The target is a DUF739 family protein from a Catenibacterium species, and the sequence used here may be just one domain of it. Its binding site combines a largely hydrophobic helical surface with neighbouring loops, including a stretch near the N-terminus.

Target sequence: MNEEISFDYSSLRGKIIEQFGTIKNFSEKWGHSYNTVSRKLNNKVSFSLQDIKETSKLLNIEPDEVPKYFFNLKVYKNKL

The binder is a 112-residue nanobody, numbered sequentially along its chain rather than by an antibody scheme.

Starting design: EVQLVESGGGLVQAGGSLRLSCVASGITLSDDLTAWYRQPPGNERDWVATILDDLIFYADSVKGRFTVSRDNAKNTLYLQMNSLEPEDTATYYCWDQDARIWGQGTLVTVSS

In silico complex, binder last:
Amino acid sequence: MNEEISFDYSSLRGKIIEQFGTIKNFSEKWGHSYNTVSRKLNNKVSFSLQDIKETSKLLNIEPDEVPKYFFNLKVYKNKL
Amino acid sequence: EVQLVESGGGLVQAGGSLRLSCVASGITLSDDLTAWYRQPPGNERDWVATILDDLIFYADSVKGRFTVSRDNAKNTLYLQMNSLEPEDTATYYCWDQDARIWGQGTLVTVSS
């Protein structure tokens, strides 16, 4: 079993639903496909520096809130 | 090949200071979101600080005590740690989010 380190985007998902209703609506406003956004939220592709700047602006995330949405790691399983 | 190598860890008394380094190769740190995380013994890896373009974010537990900087000519990320407390004892890791790579870590032990 491979240990995988992933980010916890549950707060970000909640913020998206609160402001846009669905992940799909958010993806359209951001200018990315639903598949691309879903892959980022599921830790298949990273949120880049630019992604965080753009999404924070769209979601009205204040600078002091950014860590809460983007920098937390999920609780991980044991190595192996 | 992309690689991050941390150094500068060691044993220090409470109230002391250390400066950690993270040397990158195969990527340019100034183009990426880069960060410091730490893993206390027996605990999960926690966020410490992130440099994002010209903005720097800190965890509440380290604000005012830790400072991140970057030397672009040396492609090196620094963590200056002042006023160290025993709770700061951890293995410190450099993270590059765009490349999705961790360094090997450097151990910091703060004794009372």

All structures and binding outcomes here are computed predictions, and none comes from an assay.

At the start, the binder's Leu33, Tyr37, Trp47, Thr50 and Phe57 gather around target Phe71. Its CDR2 loop lies against the helices, where binder Asp53 forms a salt bridge with target Lys53, and CDR3 meets target Phe7 and the loop around Ser46. Each candidate applies a swap or two to the parent, the best design so far, and the swaps carry forward only if predicted binding improves.

The first candidate is p.Leu33Phe + p.Phe57Leu, and its predicted hold on the target is looser than the parent's. In the parent, CDR1's Leu33 touches target Leu49 and Phe71, while CDR2's Phe57 covers target Pro63, Val66, Pro67 and Phe71. Enlarging one and shrinking the other may upset the fit, but the candidate has no reliable pose to inspect.

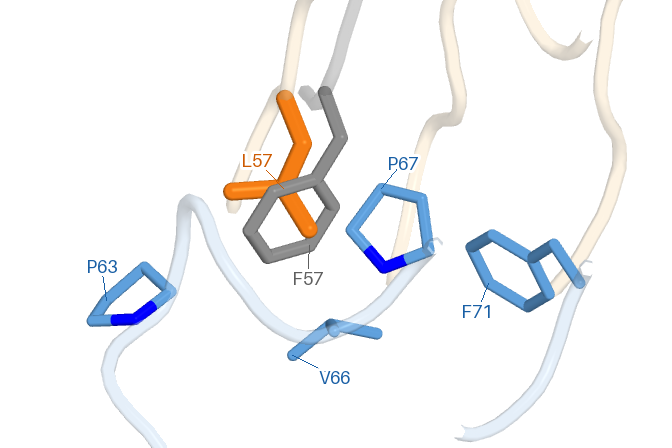
The p.Phe57Leu swap beside target Pro63, Val66, Pro67 and Phe71, with the old side chain gray, the new one orange and target residues blue. In every panel, a dashed line is a polar contact in that particular model; the discussion ignores those that don't recur across predictions.

Next, p.Asp53Thr + p.Phe57Glu makes predicted binding weaker. Threonine lacks the charge that pairs with target Lys53, and glutamate brings a charge to a hydrophobic patch near target Asp64. Either could hurt, though the new contacts are too uncertain to read.

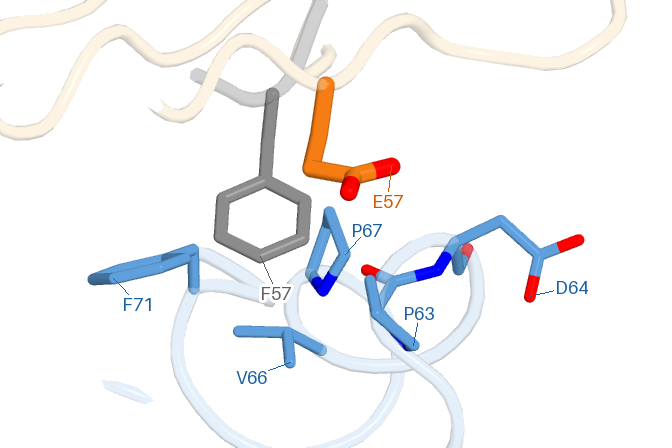
The p.Phe57Glu swap with target Pro63, Asp64, Val66, Pro67 and Phe71.

The verdict on p.Leu33Pro + p.Arg100Asp is reduced predicted binding. Proline shortens a binder side chain beside target Leu49 and Phe71, while aspartate reverses the charge of a CDR3 residue resting on target Ser46. The placement is again uncertain, and neither swap can be singled out.

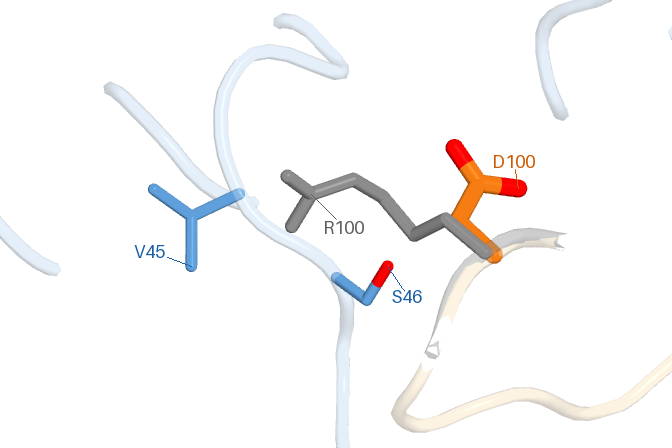
The p.Arg100Asp swap near target Val45 and Ser46, with the variant overlaid on the earlier pose.

With p.Gln97Pro, the binder is predicted to be a far stronger hit, and it becomes the parent. This CDR3 position keeps its backbone hydrogen bond to target Ser46 but gives up the bond to target Phe47's backbone. Elsewhere, binder Asp32 reaches target Leu49 and binder Arg45 pairs with target Glu3, while some other packing lapses. Proline restricts the backbone, so it may hold the loop in a shape that suits the site.

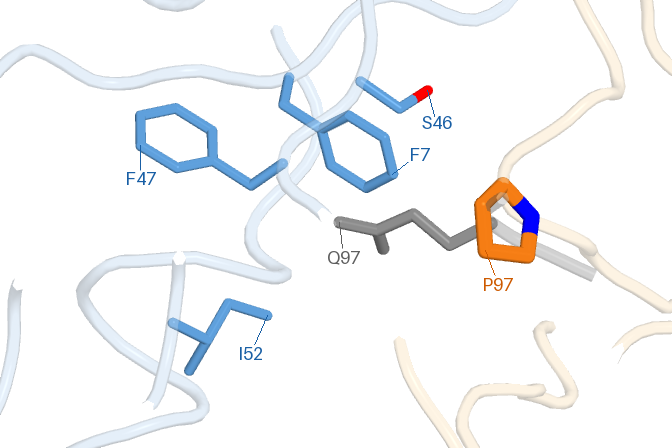
The p.Gln97Pro swap with target Phe7, Ser46, Phe47 and Ile52.

With p.Asp31Glu + p.Phe57Ile, the modelled hold is much firmer than the parent's, and both swaps carry forward. Binder position 31, in CDR1, makes no lasting contact before or after. Position 57 stays on target Pro63 and trades Pro67 for Asp64, while binder Leu33, Leu52 and Leu55 pick up target Ile52, Val66 and Pro63, respectively. A smaller branched side chain may let its neighbours settle differently, though the swaps are not tested apart.

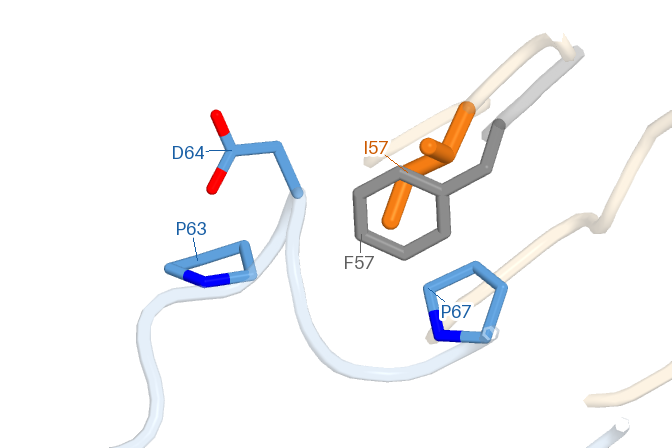
The p.Phe57Ile swap with target Pro63, Asp64 and Pro67.

The pair p.Leu52Gln + p.Asp53Ser makes predicted binding far weaker. The parent's Leu52 rests on target Val66, and its Asp53 touches target Leu49 while pairing with Lys53. No dependable pose emerges, plausibly because CDR2 loses a hydrophobic side chain and a charge together.

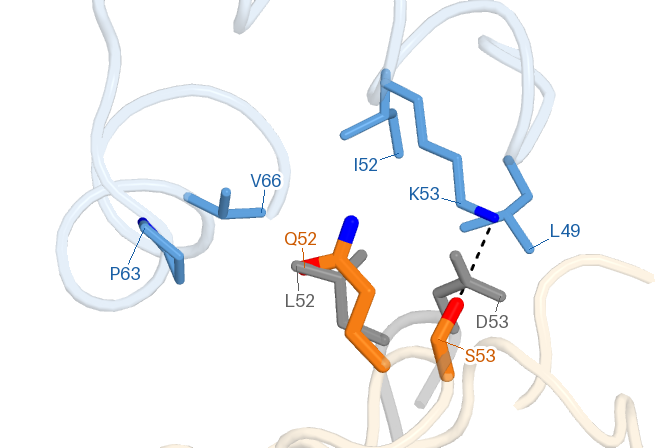
The p.Leu52Gln + p.Asp53Ser swaps with target Leu49, Ile52, Lys53 and Val66.

For p.Asp53Ser + p.Ile56Tyr, the computed verdict is reduced binding. Serine still touches target Leu49 but cannot form the salt bridge to Lys53, a likely cost. Binder position 56 has no steady contact with either side chain, although neighbouring Ile57 comes away from target Pro63 and Asp64.

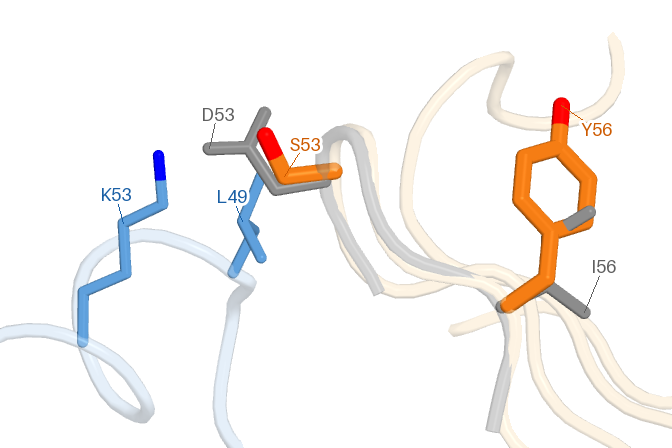
The p.Asp53Ser + p.Ile56Tyr swaps with target Leu49 and Lys53.

A binder carrying p.Thr50Gly + p.Leu52Val is predicted to be a weaker hit than the parent. Glycine gives up threonine's contact with target Phe71, and valine only grazes target Leu49 and Val66. Binder Trp47 picks up the Phe71 contact, but the shortened CDR2 side chains probably leave the surface less well filled.

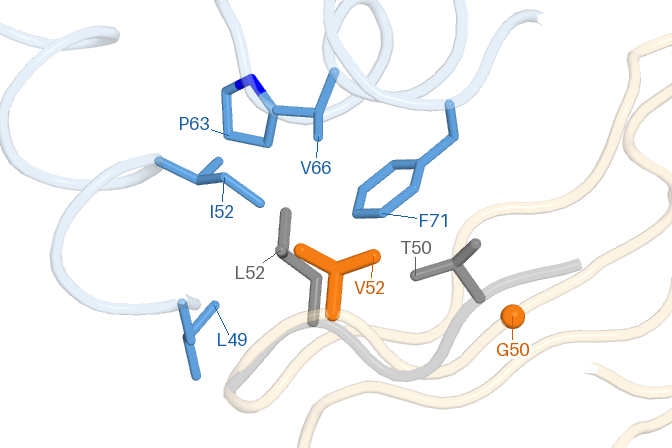
The p.Thr50Gly + p.Leu52Val swaps with target Leu49, Val66 and Phe71.

With p.Leu52Ile alone, the predicted hold is looser than the parent's. The side chain moves from target Val66 to Leu49, and binder Ile57 loses target Pro63. Leucine and isoleucine are equal in size and similarly hydrophobic, so the place where the side chain branches seems to matter.

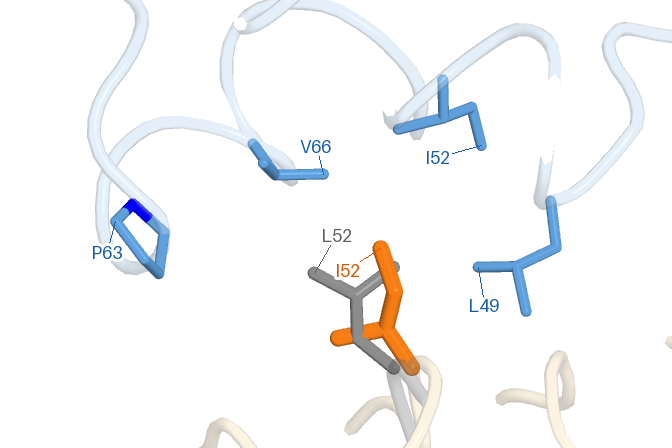
The p.Leu52Ile swap with target Leu49, Ile52, Pro63 and Val66.

The swap p.Ile57His makes modelled binding weaker. Histidine keeps target Pro63 but loses Asp64, and binder Leu55 also slips off Pro63. A flat, polar ring may fit this proline-lined patch less well than isoleucine does.

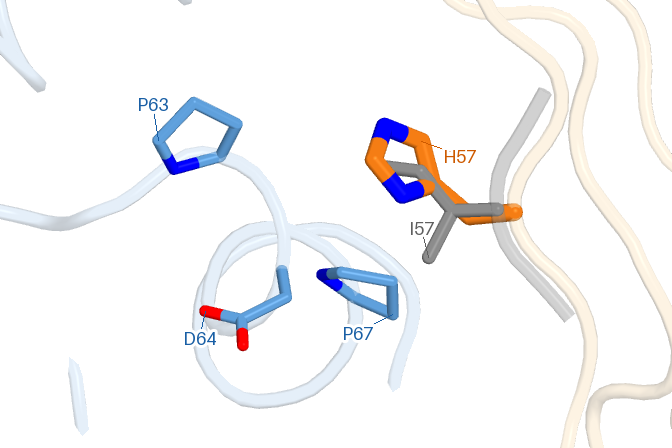
The p.Ile57His swap with target Pro63, Asp64 and Pro67.

The prediction for p.Leu55Ile + p.Arg100Glu is reduced binding. Isoleucine merely brushes target Pro63, where leucine sat against it, and binder Ile57 shifts toward target Pro67. Glutamate preserves arginine's backbone-to-backbone hydrogen bond with target Ile5. The cost could lie in poorer packing, or in added negative charge near the target's acidic N-terminus.

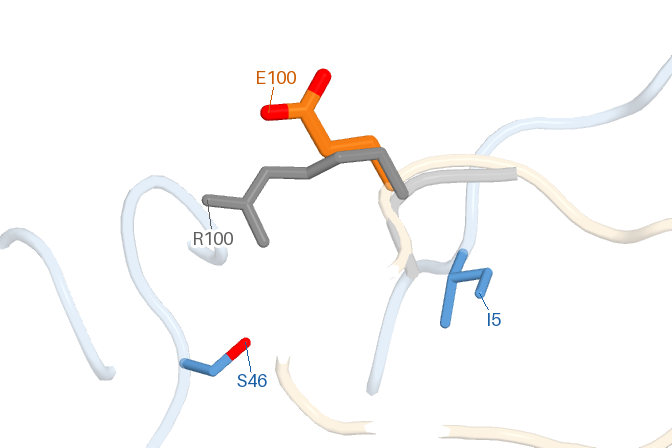
The p.Arg100Glu swap with target Ile5 and Ser46.

With p.Arg100Phe + p.Ile101Pro, the binder is expected to be a far weaker hit. The backbone bond from binder position 100 to target Ile5 disappears, as does the packing of position 101 on target Asn2 and Glu3. Binder Arg45 also loses its salt bridge to Glu3. Proline has no backbone NH and suits extended pairing poorly, so it may help peel CDR3 off this stretch.

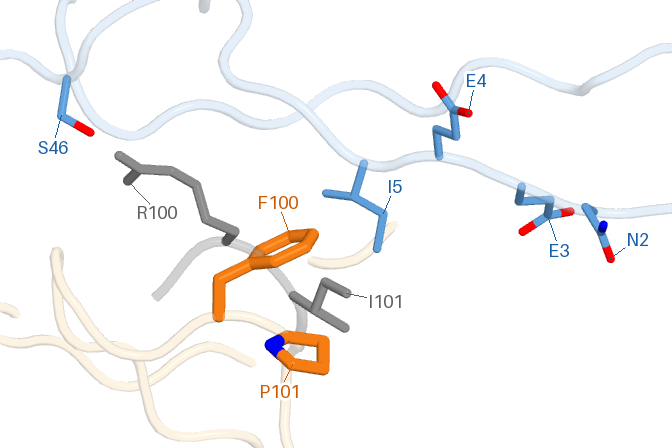
The p.Arg100Phe + p.Ile101Pro swaps with target Asn2, Glu3, Glu4 and Ile5.

Against the parent, p.Trp95Leu has a much looser predicted hold. The binder's tryptophan spans target Ile5, Phe7 and Phe71, whereas leucine reaches only Phe7. Backbone bonds from binder Pro97, Arg100 and Trp102 vanish too, suggesting that the broad ring both fills the space and positions the CDR3 region.

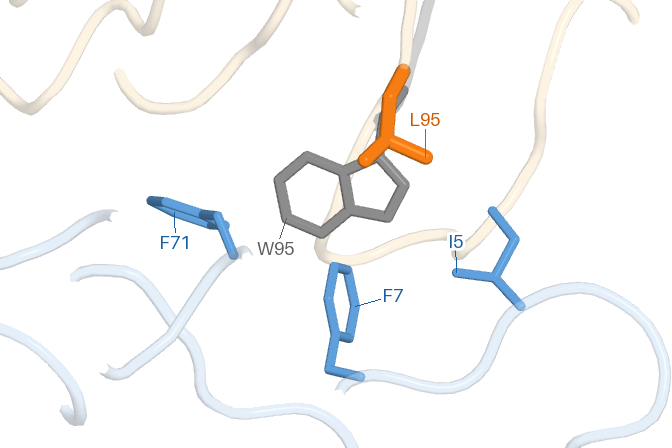
The p.Trp95Leu swap with target Ile5, Phe7 and Phe71.

The pair p.Thr50Ile + p.Ile56Tyr makes predicted binding stronger, and this candidate becomes the parent. Isoleucine keeps threonine's contact with target Phe71 and adds Pro67, exchanging a hydroxyl for more hydrocarbon against nonpolar partners. Binder Leu52 gains target Leu49 and Ile52, and binder Ile57 moves to Pro67. Binder Tyr56 stays out of steady contact, so position 50 is the likelier contributor, though it is not isolated.

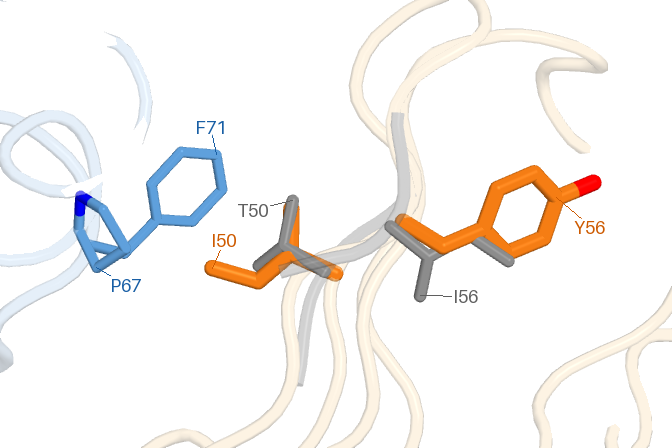
The p.Thr50Ile + p.Ile56Tyr swaps with target Pro67 and Phe71.

The verdict on p.Leu52Asn + p.Asp53Glu is sharply reduced predicted binding. Glutamate retains both target Leu49 and the Lys53 salt bridge. Asparagine, however, only skims Leu49, where leucine nestled among target Leu49, Ile52 and Val66. Keeping the charge pair apparently cannot make up for that lost packing.

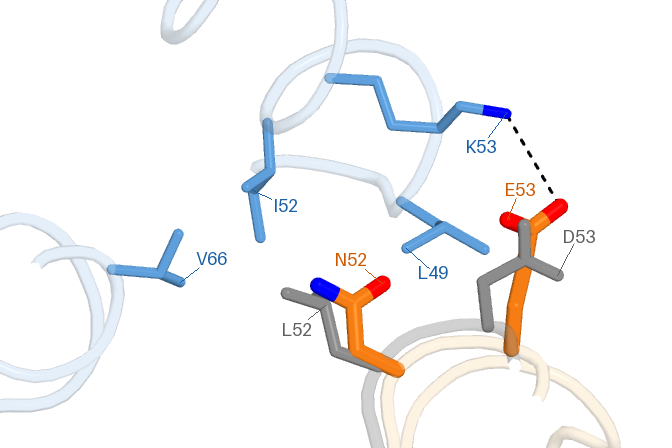
The p.Leu52Asn + p.Asp53Glu swaps with target Leu49, Ile52, Lys53 and Val66.

A binder with p.Ile50Thr + p.Asp53Val is modelled as a much weaker hit. The restored threonine keeps target Phe71 but drops Pro67, and valine touches target Leu49 without pairing with Lys53. Binder Leu33 and Leu52 also lose target Ile52. Both swaps remove an interaction, so they may share the cost.

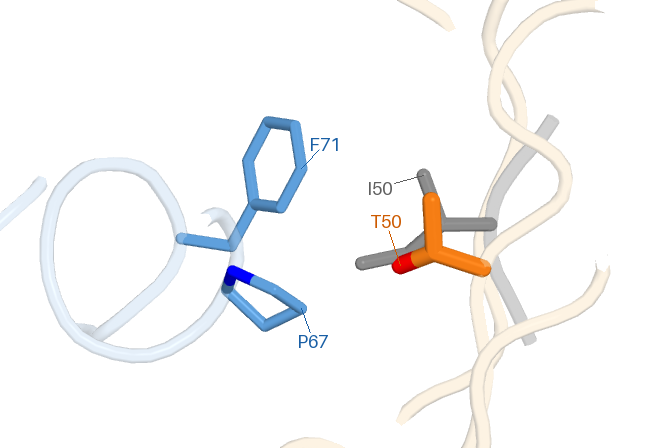
The p.Ile50Thr swap with target Pro67 and Phe71.

For p.Asp53Ile + p.Leu55Val, the computed hold is far looser than the parent's. Isoleucine touches target Leu49 but forfeits the salt bridge, and the shorter valine no longer stays on target Pro63. Binder Leu52 loses target Ile52 and Val66 as well, suggesting that CDR2 sits less snugly as a whole.

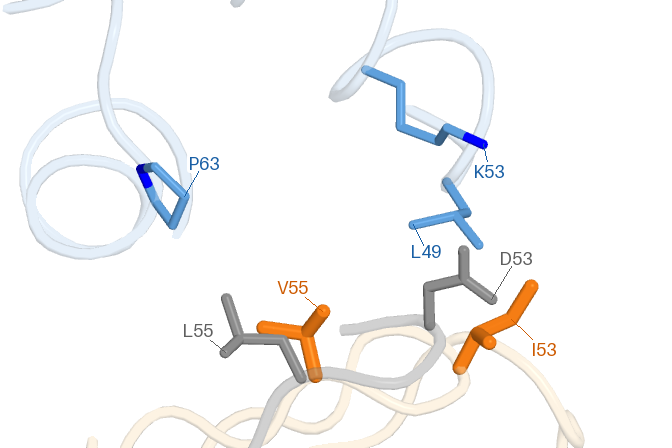
The p.Asp53Ile + p.Leu55Val swaps with target Leu49, Lys53 and Pro63.

On its own, p.Arg100Asp makes predicted binding much weaker. The backbone bond to target Ile5 is lost, and farther away binder Leu33 and Leu52 leave target Ile52. Charge may contribute, given the nearby target Glu3 and Glu4. Glutamate kept that bond earlier, though, so aspartate's short side chain and backbone preferences may also matter.

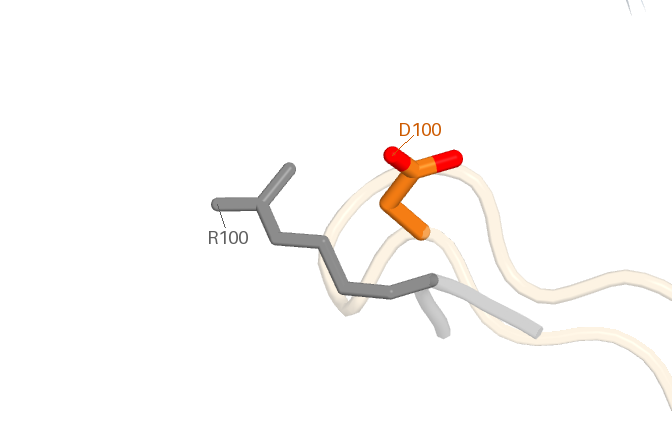
The p.Arg100Asp swap, with the old binder overlaid on the new pose and no target residue close enough to draw.

For p.Leu52Ile + p.Arg100Asp, the verdict is greatly reduced predicted binding. The binder's new isoleucine keeps only target Val66, and aspartate again lacks the bond to target Ile5. The pose shifts, with binder Trp47 gaining a hydrogen bond to target Asn72 while binder Trp95 loses Ile5. Each swap is unfavorable alone, and combining them offers no rescue.

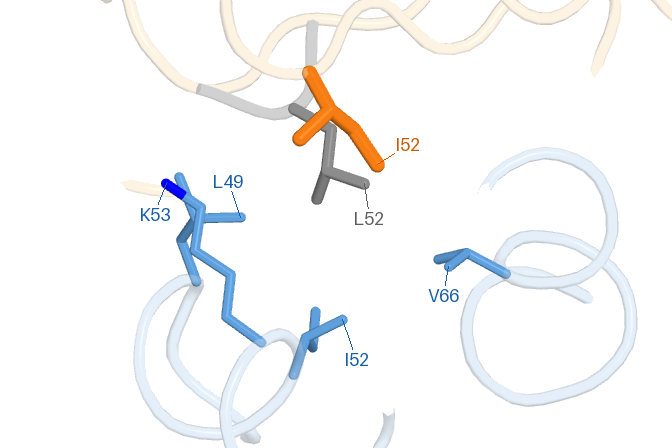
The p.Leu52Ile swap with target Leu49, Ile52, Lys53 and Val66.

The best design overall carries p.Asp31Glu + p.Thr50Ile + p.Ile56Tyr + p.Phe57Ile + p.Gln97Pro. It is predicted to bind far better than the starting design, and its interface is modelled with confidence.

Final design: EVQLVESGGGLVQAGGSLRLSCVASGITLSEDLTAWYRQPPGNERDWVAIILDDLYIYADSVKGRFTVSRDNAKNTLYLQMNSLEPEDTATYYCWDPDARIWGQGTLVTVSS

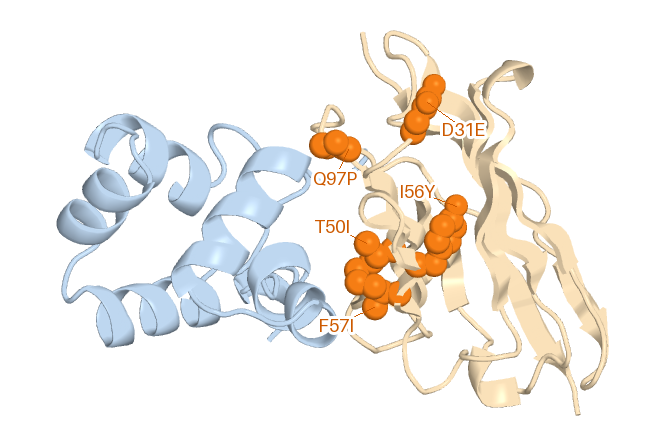
The final complex, with the target pale blue, the binder pale orange and side chains that differ from the start shown as orange spheres.

Along the target's helices, the predictions favor closely fitted hydrophobic side chains. That means leucine at binder position 52 against target Leu49, Ile52 and Val66, and, on evidence from paired swaps, leucines at 33 and 55 and isoleucines at 50 and 57 to cover the surface out to target Pro63, Pro67 and Phe71. At the edge, they favor keeping binder Asp53 opposite target Lys53.

Along the target's loops, they favor a large aromatic, binder Trp95, across target Ile5, Phe7 and Phe71, with binder Pro97 beside target Ser46. Binder Arg100, Ile101 and Trp102 lie along the target's N-terminal stretch, held partly by backbone hydrogen bonds. The framework contributes too, with binder Tyr37 bonding to target Phe71's backbone and binder Arg45 pairing with target Glu3.

The changes to avoid, by these predictions, are shrinking binder Trp95, putting polar residues at 52 or 57, removing the charge at 53, and disturbing the backbone pairing around 100 and 101, notably with aspartate at 100. Even exchanging leucine for isoleucine at 52 costs predicted binding, so this surface appears to ask for the right shape as well as the right chemistry.